Researcher: The target is thioredoxin from Bacteroidota: MLLLFSTLNYQKMNLANKIESDQLTMINFHASCCGPCIAMKPHLDQTIANYGEAIHYERVDIDQNPGLAEIFEIRGVPTTMLFKKGQLKWRHSGVLSSQQLTEIVNENL

The starting nanobody, numbered sequentially along its chain, is: QLQLVESGGGLVQAGGSMRLSCAASRNIDLYIVGWHRQAPGKQRELVAKIGLFRTDYADSVKGRFTISRDNTKNTVYLQMNSLKVEDTAVYYCAAYDGVVGEVYWGQGTQVTVSS

Co-folded model of the target and the binder:
């Protein structure tokens, strides 16, 4: 119980630090039994590989993080958000291809 | 545990302004933070809250009060303008931790508006 609280607090602090940073942060909200989320994962993996250390990336399971889903106002999955310097740059609910992800990342670098 | 300390309360004449501060003991970037107030003999009521994307206000304070946050200082503010005697209350800061589903409360600061 105490280790779980410590782990969740570190995850939350790490996510907050990435969102506030000068680097672009991509967050993908998903659920484990979400077909569209499963379909999107290869596109996310390909996009992340192309950027390496140029962007921050977080993948958040809303079933395991219902409070984060509430804080980010997630009403459906998959949902993808981009943050930079604490500001929401872009948000989309639904599946995105690697080409679509690349275009929106490049537009917000 | 998250600790919240309110400050800035006191005595003010009607029509005056006052700014309350809520200092958090650690990072509050991913918290929903609100100001509540409790007048003598009344139930505690939400005055204003601030999340990641929006602010919300009670109807009785819209246009007069402004909530804001400075995440670099782990602090949330309540700017109160055009104060009325009816605004007299103890003001409490509250932070909702969505990760653990808990609400943390400050000890409160007294605001007294005299005519």
């Amino acid at each position: 119980m105490l280790l779980l609280f410590s782990t969740l607090n570190y995850q939350k602090m790490n996510l907050a630090n990435k969102i506030e940073s000068d680097q672009l942060t991509m967050i993908n909200f998903h659920a484990s039994c979400c077909g569209p989320c499963i379909a999107m994962k290869p596109h996310l993996d390909q996009t992340i590989a192309n950027y390496g250390e140029a962007i921050h990336y977080e993948r958040v399971d809303i079933d395991q993080n219902p409070g984060l889903a509430e804080i980010f106002e997630i009403r459906g999955v998959p949902t993808t958000m981009l943050f930079k310097k604490g500001q929401l740059k872009w948000r989309h609910s639904g599946v995105l291809s690697s080409q679509q992800l690349t275009e929106i990342v490049n537009e917000n670098l | 545990q998250l600790q919240l300390v309110e400050s800035g309360g006191g005595l003010v004449q009607a029509g005056g302004s006052m700014r309350l501060s809520c200092a958090a003991s650690r990072n509050i970037d991913l918290y929903i933070v609100g100001w509540h107030r409790q007048a003598p003999g009344k139930q505690r009521e939400l005055v204003a809250k601030i999340g990641l994307f929006r602010t919300d206000y009670a109807d009785s304070v819209k246009g007069r009060f402004t909530i804001s946050r400075d995440n670099t200082k782990n602090t949330v503010y309540l700017q109160m303008n055009s104060l009325k005697v009816e605004d007299t209350a103890v003001y409490y800061c509250a932070a909702y931790d969505g990760v653990v589903g808990e609400v943390y409360w400050g000890q409160g600061t007294q605001v007294t508006v005299s005519s």

Modeller: Every structure and binding effect here is computed rather than measured.

Researcher: Is the F53->W variant predicted to bind more tightly than the starting design?

Modeller: No, less tightly. F53, in the binder's CDR2, rests against target F72, E73, M81, F83 and L88, a mostly hydrophobic patch. Tryptophan yields no reliable pose, perhaps because its larger ring does not fit. The starting design remains the current lead.

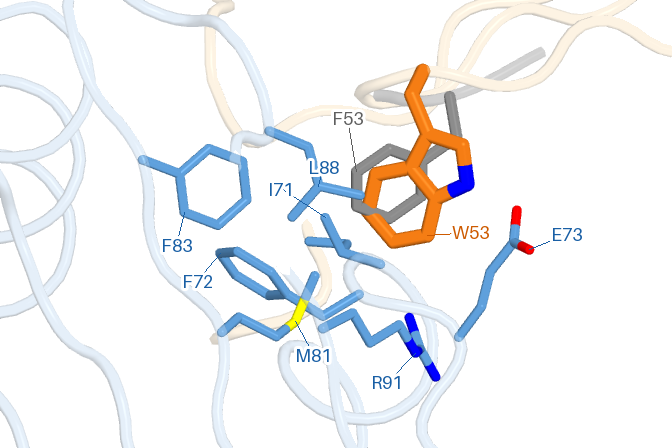
F53->W is shown with the old side chain in gray, the new one in orange, and target residues including F72, M81 and F83 in blue. Only one of the repeated predictions is pictured each time, with dashes for its possible hydrogen bonds; a bond that most other predictions lack is treated as absent in the text.

Researcher: In the model, does N27->M + L30->Q tighten or loosen the complex?

Modeller: It loosens the modelled complex, and the new contacts are uncertain. In the binder's CDR1, N27 only grazes target A16, whereas L30 nestles among target K12, L15, A16 and F72. A polar glutamine plausibly suits that site poorly, though neither substitution is isolated.

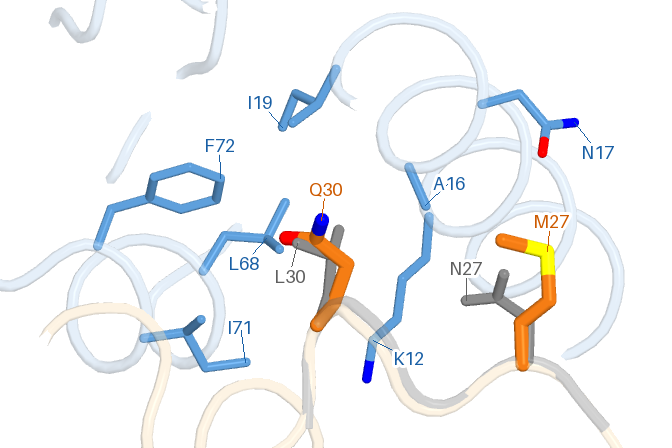
N27->M + L30->Q is laid onto the earlier design's pose, near target K12, A16 and F72.

Researcher: Predict the consequence of L30->Q + D97->Q + V99->W for target engagement.

Modeller: Probably weaker engagement. Besides replacing binder L30, this removes the charge behind the salt bridge from CDR3 residue D97 to target K12. It also puts a bulky ring where binder V99 meets target L8, K12 and L68. No dependable pose emerges, and any of these substitutions could be responsible.

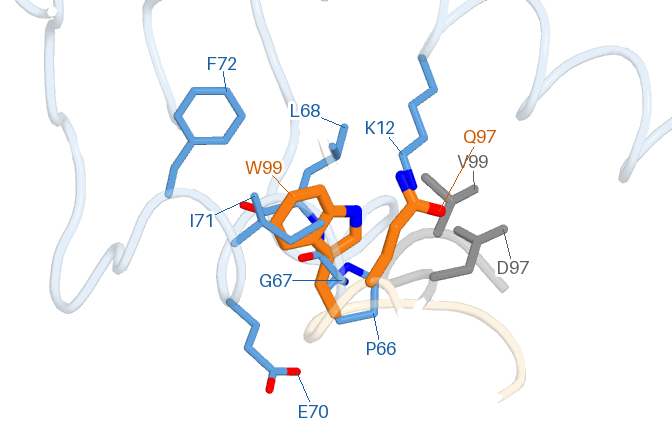
D97->Q and V99->W are laid onto the earlier design's pose, beside target K12, G67 and L68.

Researcher: Does D29->L bring about stronger predicted binding than that of the current lead?

Modeller: Yes, much stronger binding is predicted. The CDR1 aspartate sits against target E20, placing like charges together. Leucine contacts target A16, I19 and E20, and binder N27 gains a hydrogen bond to that glutamate. The benefit likely combines relief from repulsion with better hydrophobic packing along the target helix. This variant becomes the current lead.

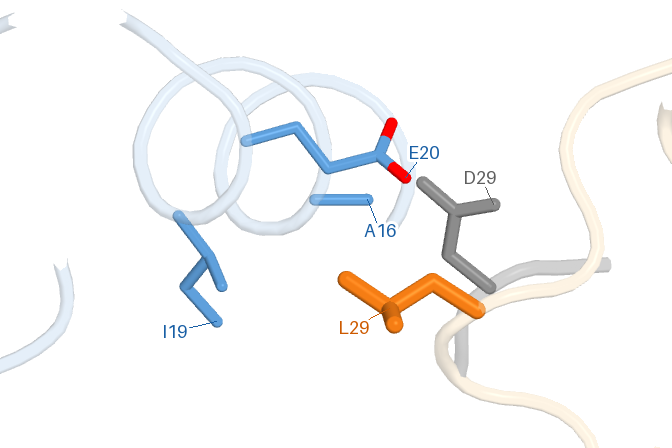
D29->L is shown beside target A16, I19 and E20.

Researcher: Does the L29->S + I32->V + V99->S variant hold on more tightly in the model?

Modeller: Seemingly not; its predicted grip loosens greatly. Small polar serines replace binder L29, which lies on target A16, I19 and E20, and binder V99, which lies on target L8, K12 and L68. Binder I32 only skims target E70. Lost hydrophobic packing is a reasonable guess, but the variant cannot be placed with confidence.

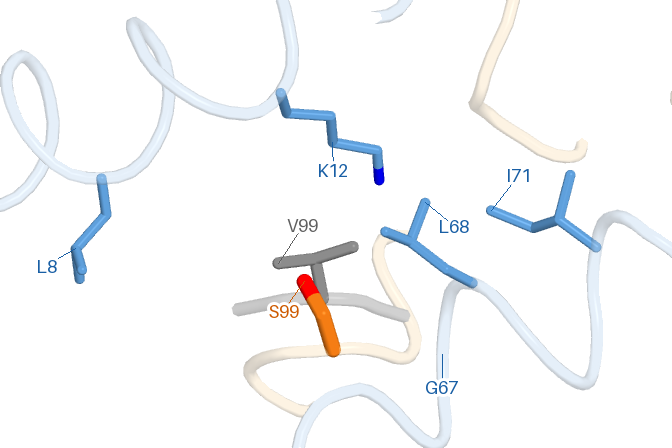
V99->S is shown with target L8, K12 and L68.

Researcher: Is the L52->M + F53->L + D97->I variant expected to bind more tightly than the current lead?

Modeller: No, it is expected to bind far less tightly. Binder M52 adds a contact with target F83, but binder L53 keeps only target F72 and E73. Binder I97 touches target K12 without being able to form the salt bridge. The pose also shifts: binder R54 loses its salt bridge to target E73, and binder Y31 and V99 lose target K12 and L8, respectively. The damage cannot be assigned to one substitution.

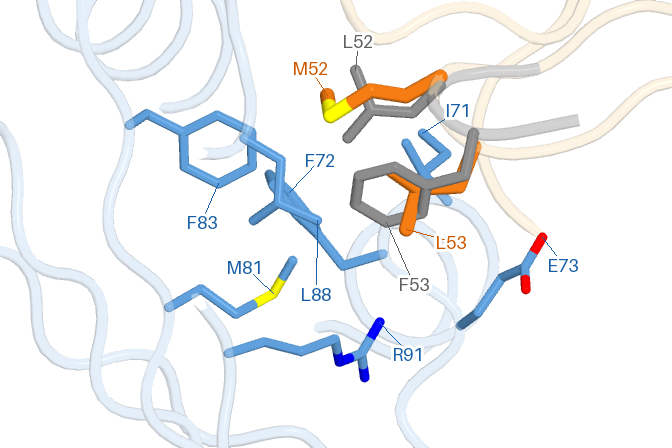
L52->M and F53->L are shown near target I71, F72, E73 and F83.

Researcher: Does L52->I + Y96->L + V99->L tighten or loosen the modelled complex?

Modeller: It is predicted to loosen it. Binder I52 still meets target I71 and F72. In CDR3, L96 gives up the tyrosine's faint contact with target E70, while binder L99 keeps target K12 and L68 but loses L8. All the new side chains are hydrophobic, which suggests that shape matters too.

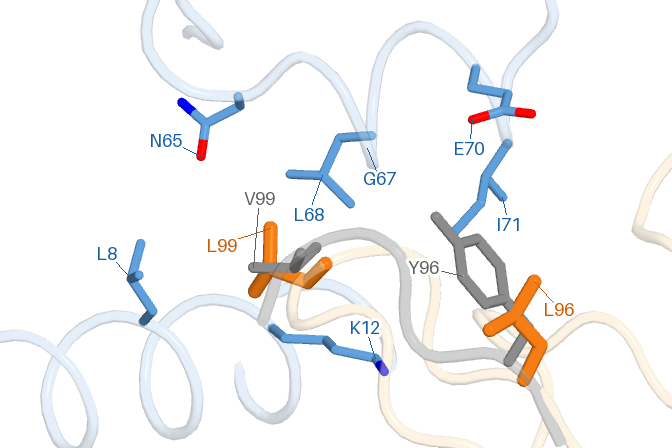
Y96->L and V99->L are shown with target L8, K12, L68 and E70.

Researcher: What do you predict for target engagement with L29->S alone?

Modeller: Probably much weaker engagement. Serine makes a hydrogen bond to target E20, but the leucine's packing against target A16 and I19 disappears, and binder L30 loses target I71. Since serine is also uncharged, leucine's value apparently goes beyond removing repulsion: its nonpolar surface seems worth more than this hydrogen bond.

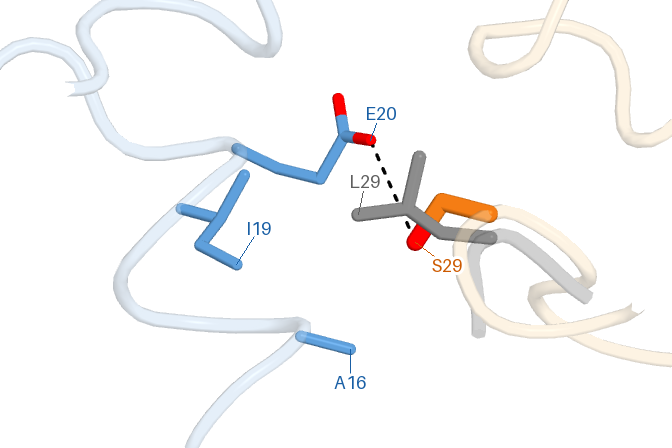
L29->S is shown beside target A16, I19 and E20.

Researcher: Does G98->P + V99->S bring about stronger binding in the predictions?

Modeller: Yes, stronger binding is predicted. In CDR3, G98 hardly reaches target G67, whereas proline settles against target G67, E70 and I71 and may also stiffen the loop. Binder S99 retains only glancing contacts where valine packs. The contacts point toward proline, although its effect is not isolated. Both substitutions pass into the current lead.

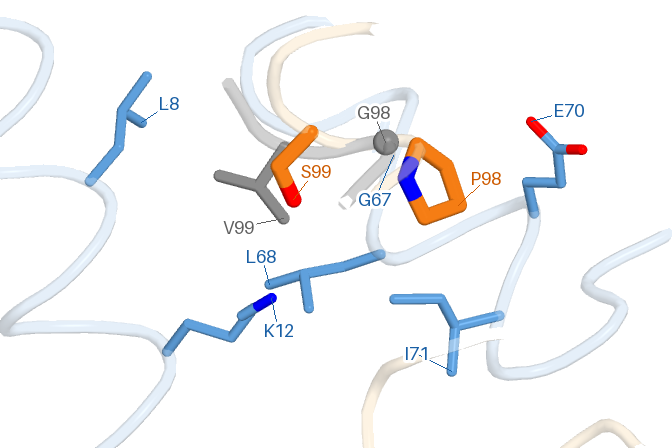
G98->P + V99->S is shown near target G67, L68, E70 and I71.

Researcher: Is the L29->S + V100->Y variant expected to hold on more tightly?

Modeller: Seemingly not; its modelled grip loosens. Tyrosine keeps the CDR3 valine's contact with target F5, adds target L8, and hydrogen bonds to the backbone of target N9. Binder S29, however, only brushes target A16 and E20. Given the result for L29->S alone, losing the leucine probably outweighs anything the tyrosine offers.

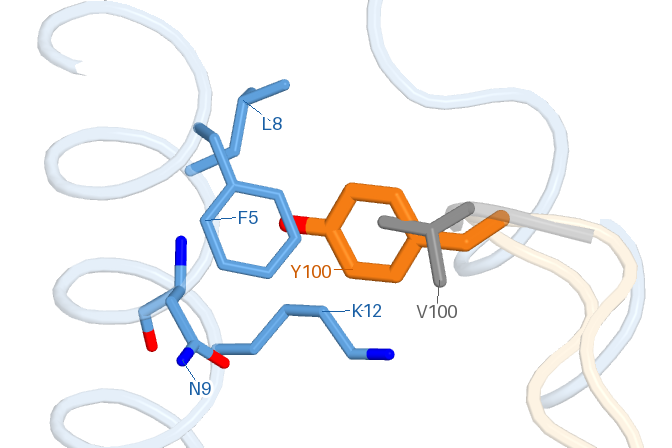
V100->Y is shown with target F5, L8, N9 and K12.

Researcher: Does the F53->N + Y104->W variant bind more tightly than the current lead in the model?

Modeller: No, it is predicted to bind far less tightly. Binder position 104 has no lasting target contact with either side chain. Binder N53 makes only marginal contact with the patch around target F72, M81 and L88 that phenylalanine covers. A short polar amide on that hydrophobic surface is the likelier cause.

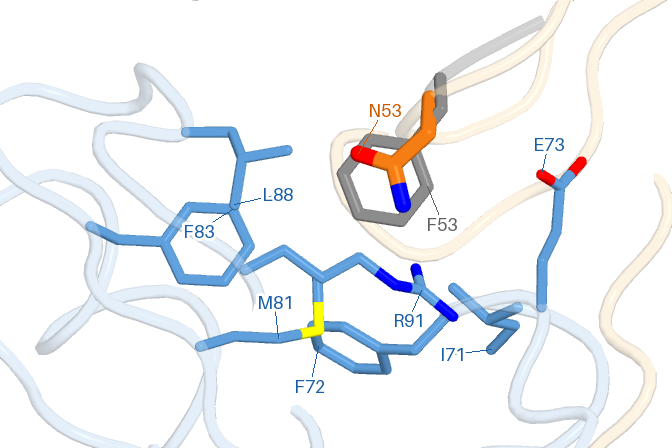
F53->N is shown near target F72, E73, M81, L88 and R91.

Researcher: In the computation, does L30->I + F53->W tighten or loosen the complex?

Modeller: It loosens the computed complex considerably, leaving no trustworthy pose. In the current lead, L30 fits against target K12, L15, A16, I71 and F72. Isoleucine branches closer to the backbone and may disturb that fit, while F53->W is already unfavorable by itself in the starting design.

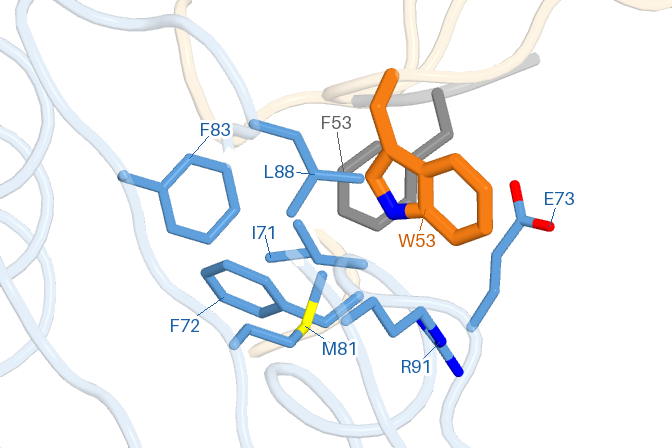
F53->W is shown with target F72, M81, F83 and L88.

Researcher: Predict how V33->F affects target engagement.

Modeller: Probably little or no change. Neither side chain at this CDR1 position stays in contact with the target, so the ring presumably has nothing to add. Binder R54 comes near the like charge of target R75, without an evident net cost. The current lead keeps valine.

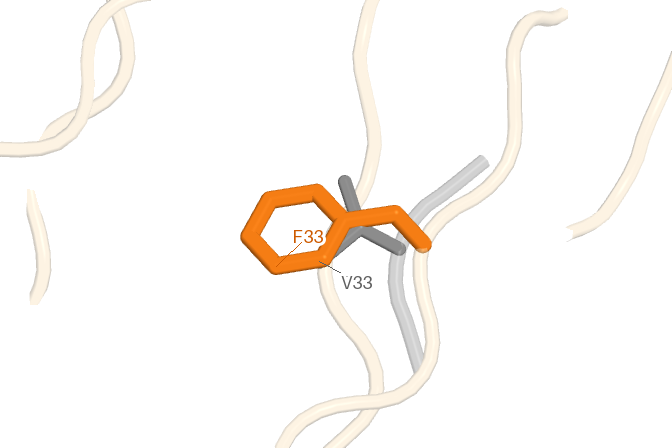
V33->F is shown with no target residue close enough to be drawn.

Researcher: Does N27->F + L29->H + D97->Q bring about stronger modelled binding?

Modeller: No, predicted binding weakens sharply. The binder gives up the side chains that hydrogen bond to target E20, cover target A16 and I19, and pair with the charge of target K12. These losses may add up, but the pose is too uncertain to show what the replacements do.

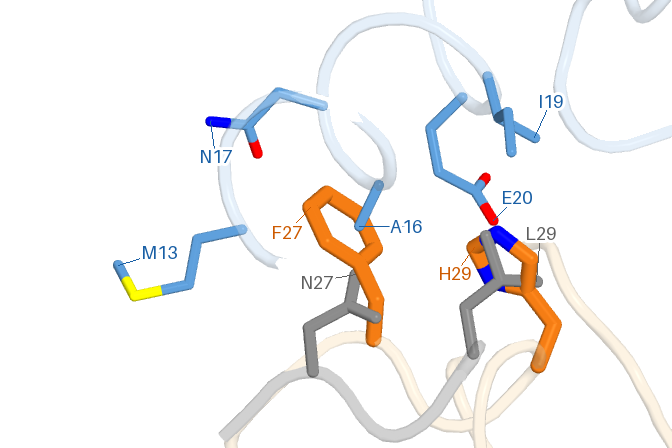
N27->F and L29->H are shown near target A16, I19 and E20.

Researcher: Is the N27->G + L30->I variant predicted to hold on more tightly?

Modeller: Seemingly not; its computed grip is much looser. Glycine loses the hydrogen bond to target E20. Isoleucine keeps target K12, A16 and I71 but misses L15 and F72. Their binder neighbors suffer too, with L29 leaving target A16 and Y31 leaving target K12. The pair seems to unsettle this whole stretch of CDR1.

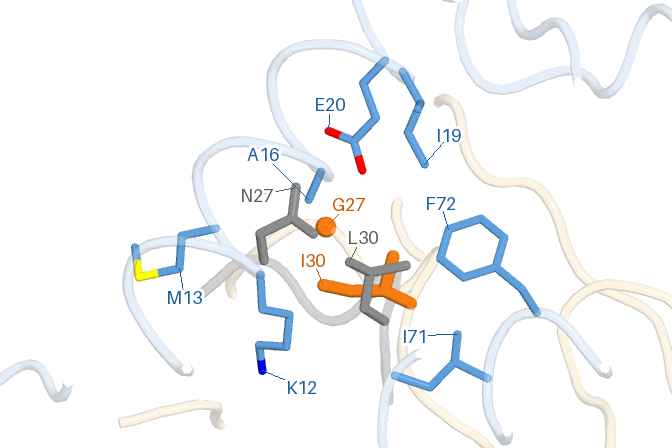
N27->G + L30->I is shown with target K12, A16, E20 and F72.

Researcher: Is the F53->L + S99->V + V100->T variant predicted to bind more tightly than the current lead?

Modeller: Yes, more tightly in the model. Valine at binder position 99 turns the serine's light touches into packing against target K12, G67 and L68. Binder L53 keeps target F72, E73 and L88 but releases M81 and F83, and binder T100 lacks the valine's contact with target F5. The restored packing may outweigh those losses, though the individual effects cannot be separated. All three substitutions enter the current lead.

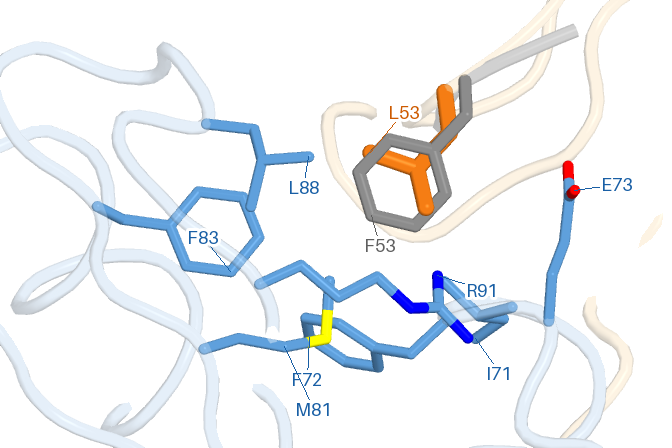
F53->L is shown near target F72, E73, M81, F83 and L88.

Researcher: Does N27->F + Y96->G tighten or loosen the predicted complex?

Modeller: It loosens the modelled complex. Phenylalanine lies against target A16 and E20 but cannot make the asparagine's hydrogen bond, and binder L29 loses target E20. Glycine drops the tyrosine's slight contact with target E70 and may make CDR3 more flexible. Either substitution could contribute, and neither is kept.

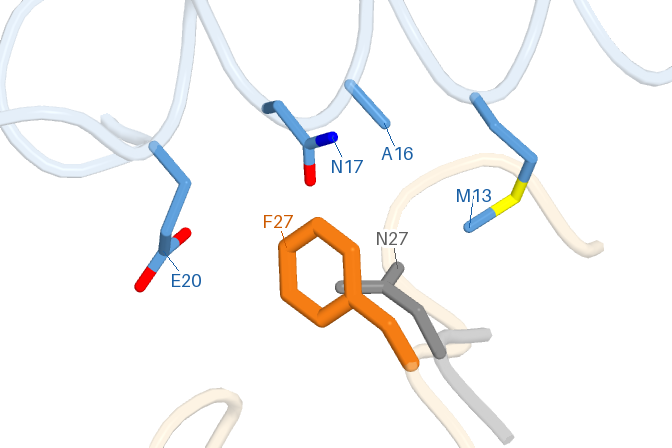
N27->F is shown beside target M13, A16, N17 and E20.

Researcher: Which variant ranks highest overall?

Modeller: The one carrying D29->L + F53->L + G98->P + V100->T relative to the start. It is predicted to bind far better than the starting design, and its interface is modelled with confidence.

Its sequence is: QLQLVESGGGLVQAGGSMRLSCAASRNILLYIVGWHRQAPGKQRELVAKIGLLRTDYADSVKGRFTISRDNTKNTVYLQMNSLKVEDTAVYYCAAYDPVTGEVYWGQGTQVTVSS

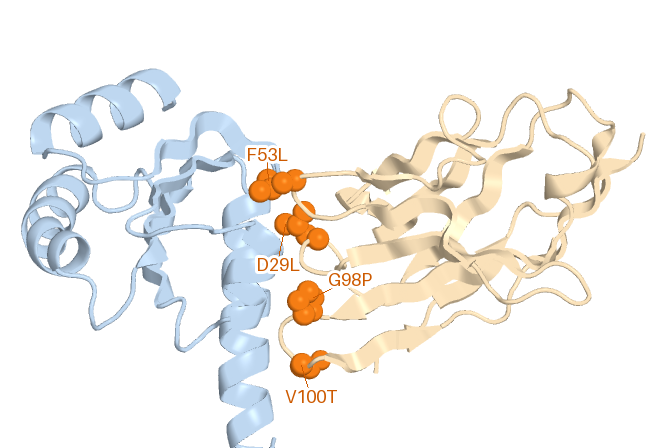
The whole final complex is shown with the target in pale blue, the binder in pale orange, and the side chains that differ from the start as orange spheres.

Researcher: What does this target want from a binder?

Modeller: The predictions favor well-fitted hydrophobic side chains against its helices, supported by polar partners for its charges. The clearest case is leucine at binder position 29, covering target A16 and I19. Binder L30 spans the helices carrying target L15 and F72. In CDR3, the favored arrangement is P98 against target G67, E70 and I71, with V99 against target K12, G67 and L68.

In CDR2, the predictions favor L52 and either leucine or phenylalanine at position 53, around target F72. Leucine at 53 appears in both a better and a much worse variant, so the accompanying substitutions matter. The polar partners are binder N27 for target E20 and binder D97 for target K12, though the evidence for these, as for binder L30 and L52, comes only from combined substitutions.

The predictions argue against a negative charge or a small polar residue at binder position 29, against tryptophan and probably asparagine at 53, and, less certainly, against glutamine or isoleucine at 30 or giving up the polar contacts at 27 and 97.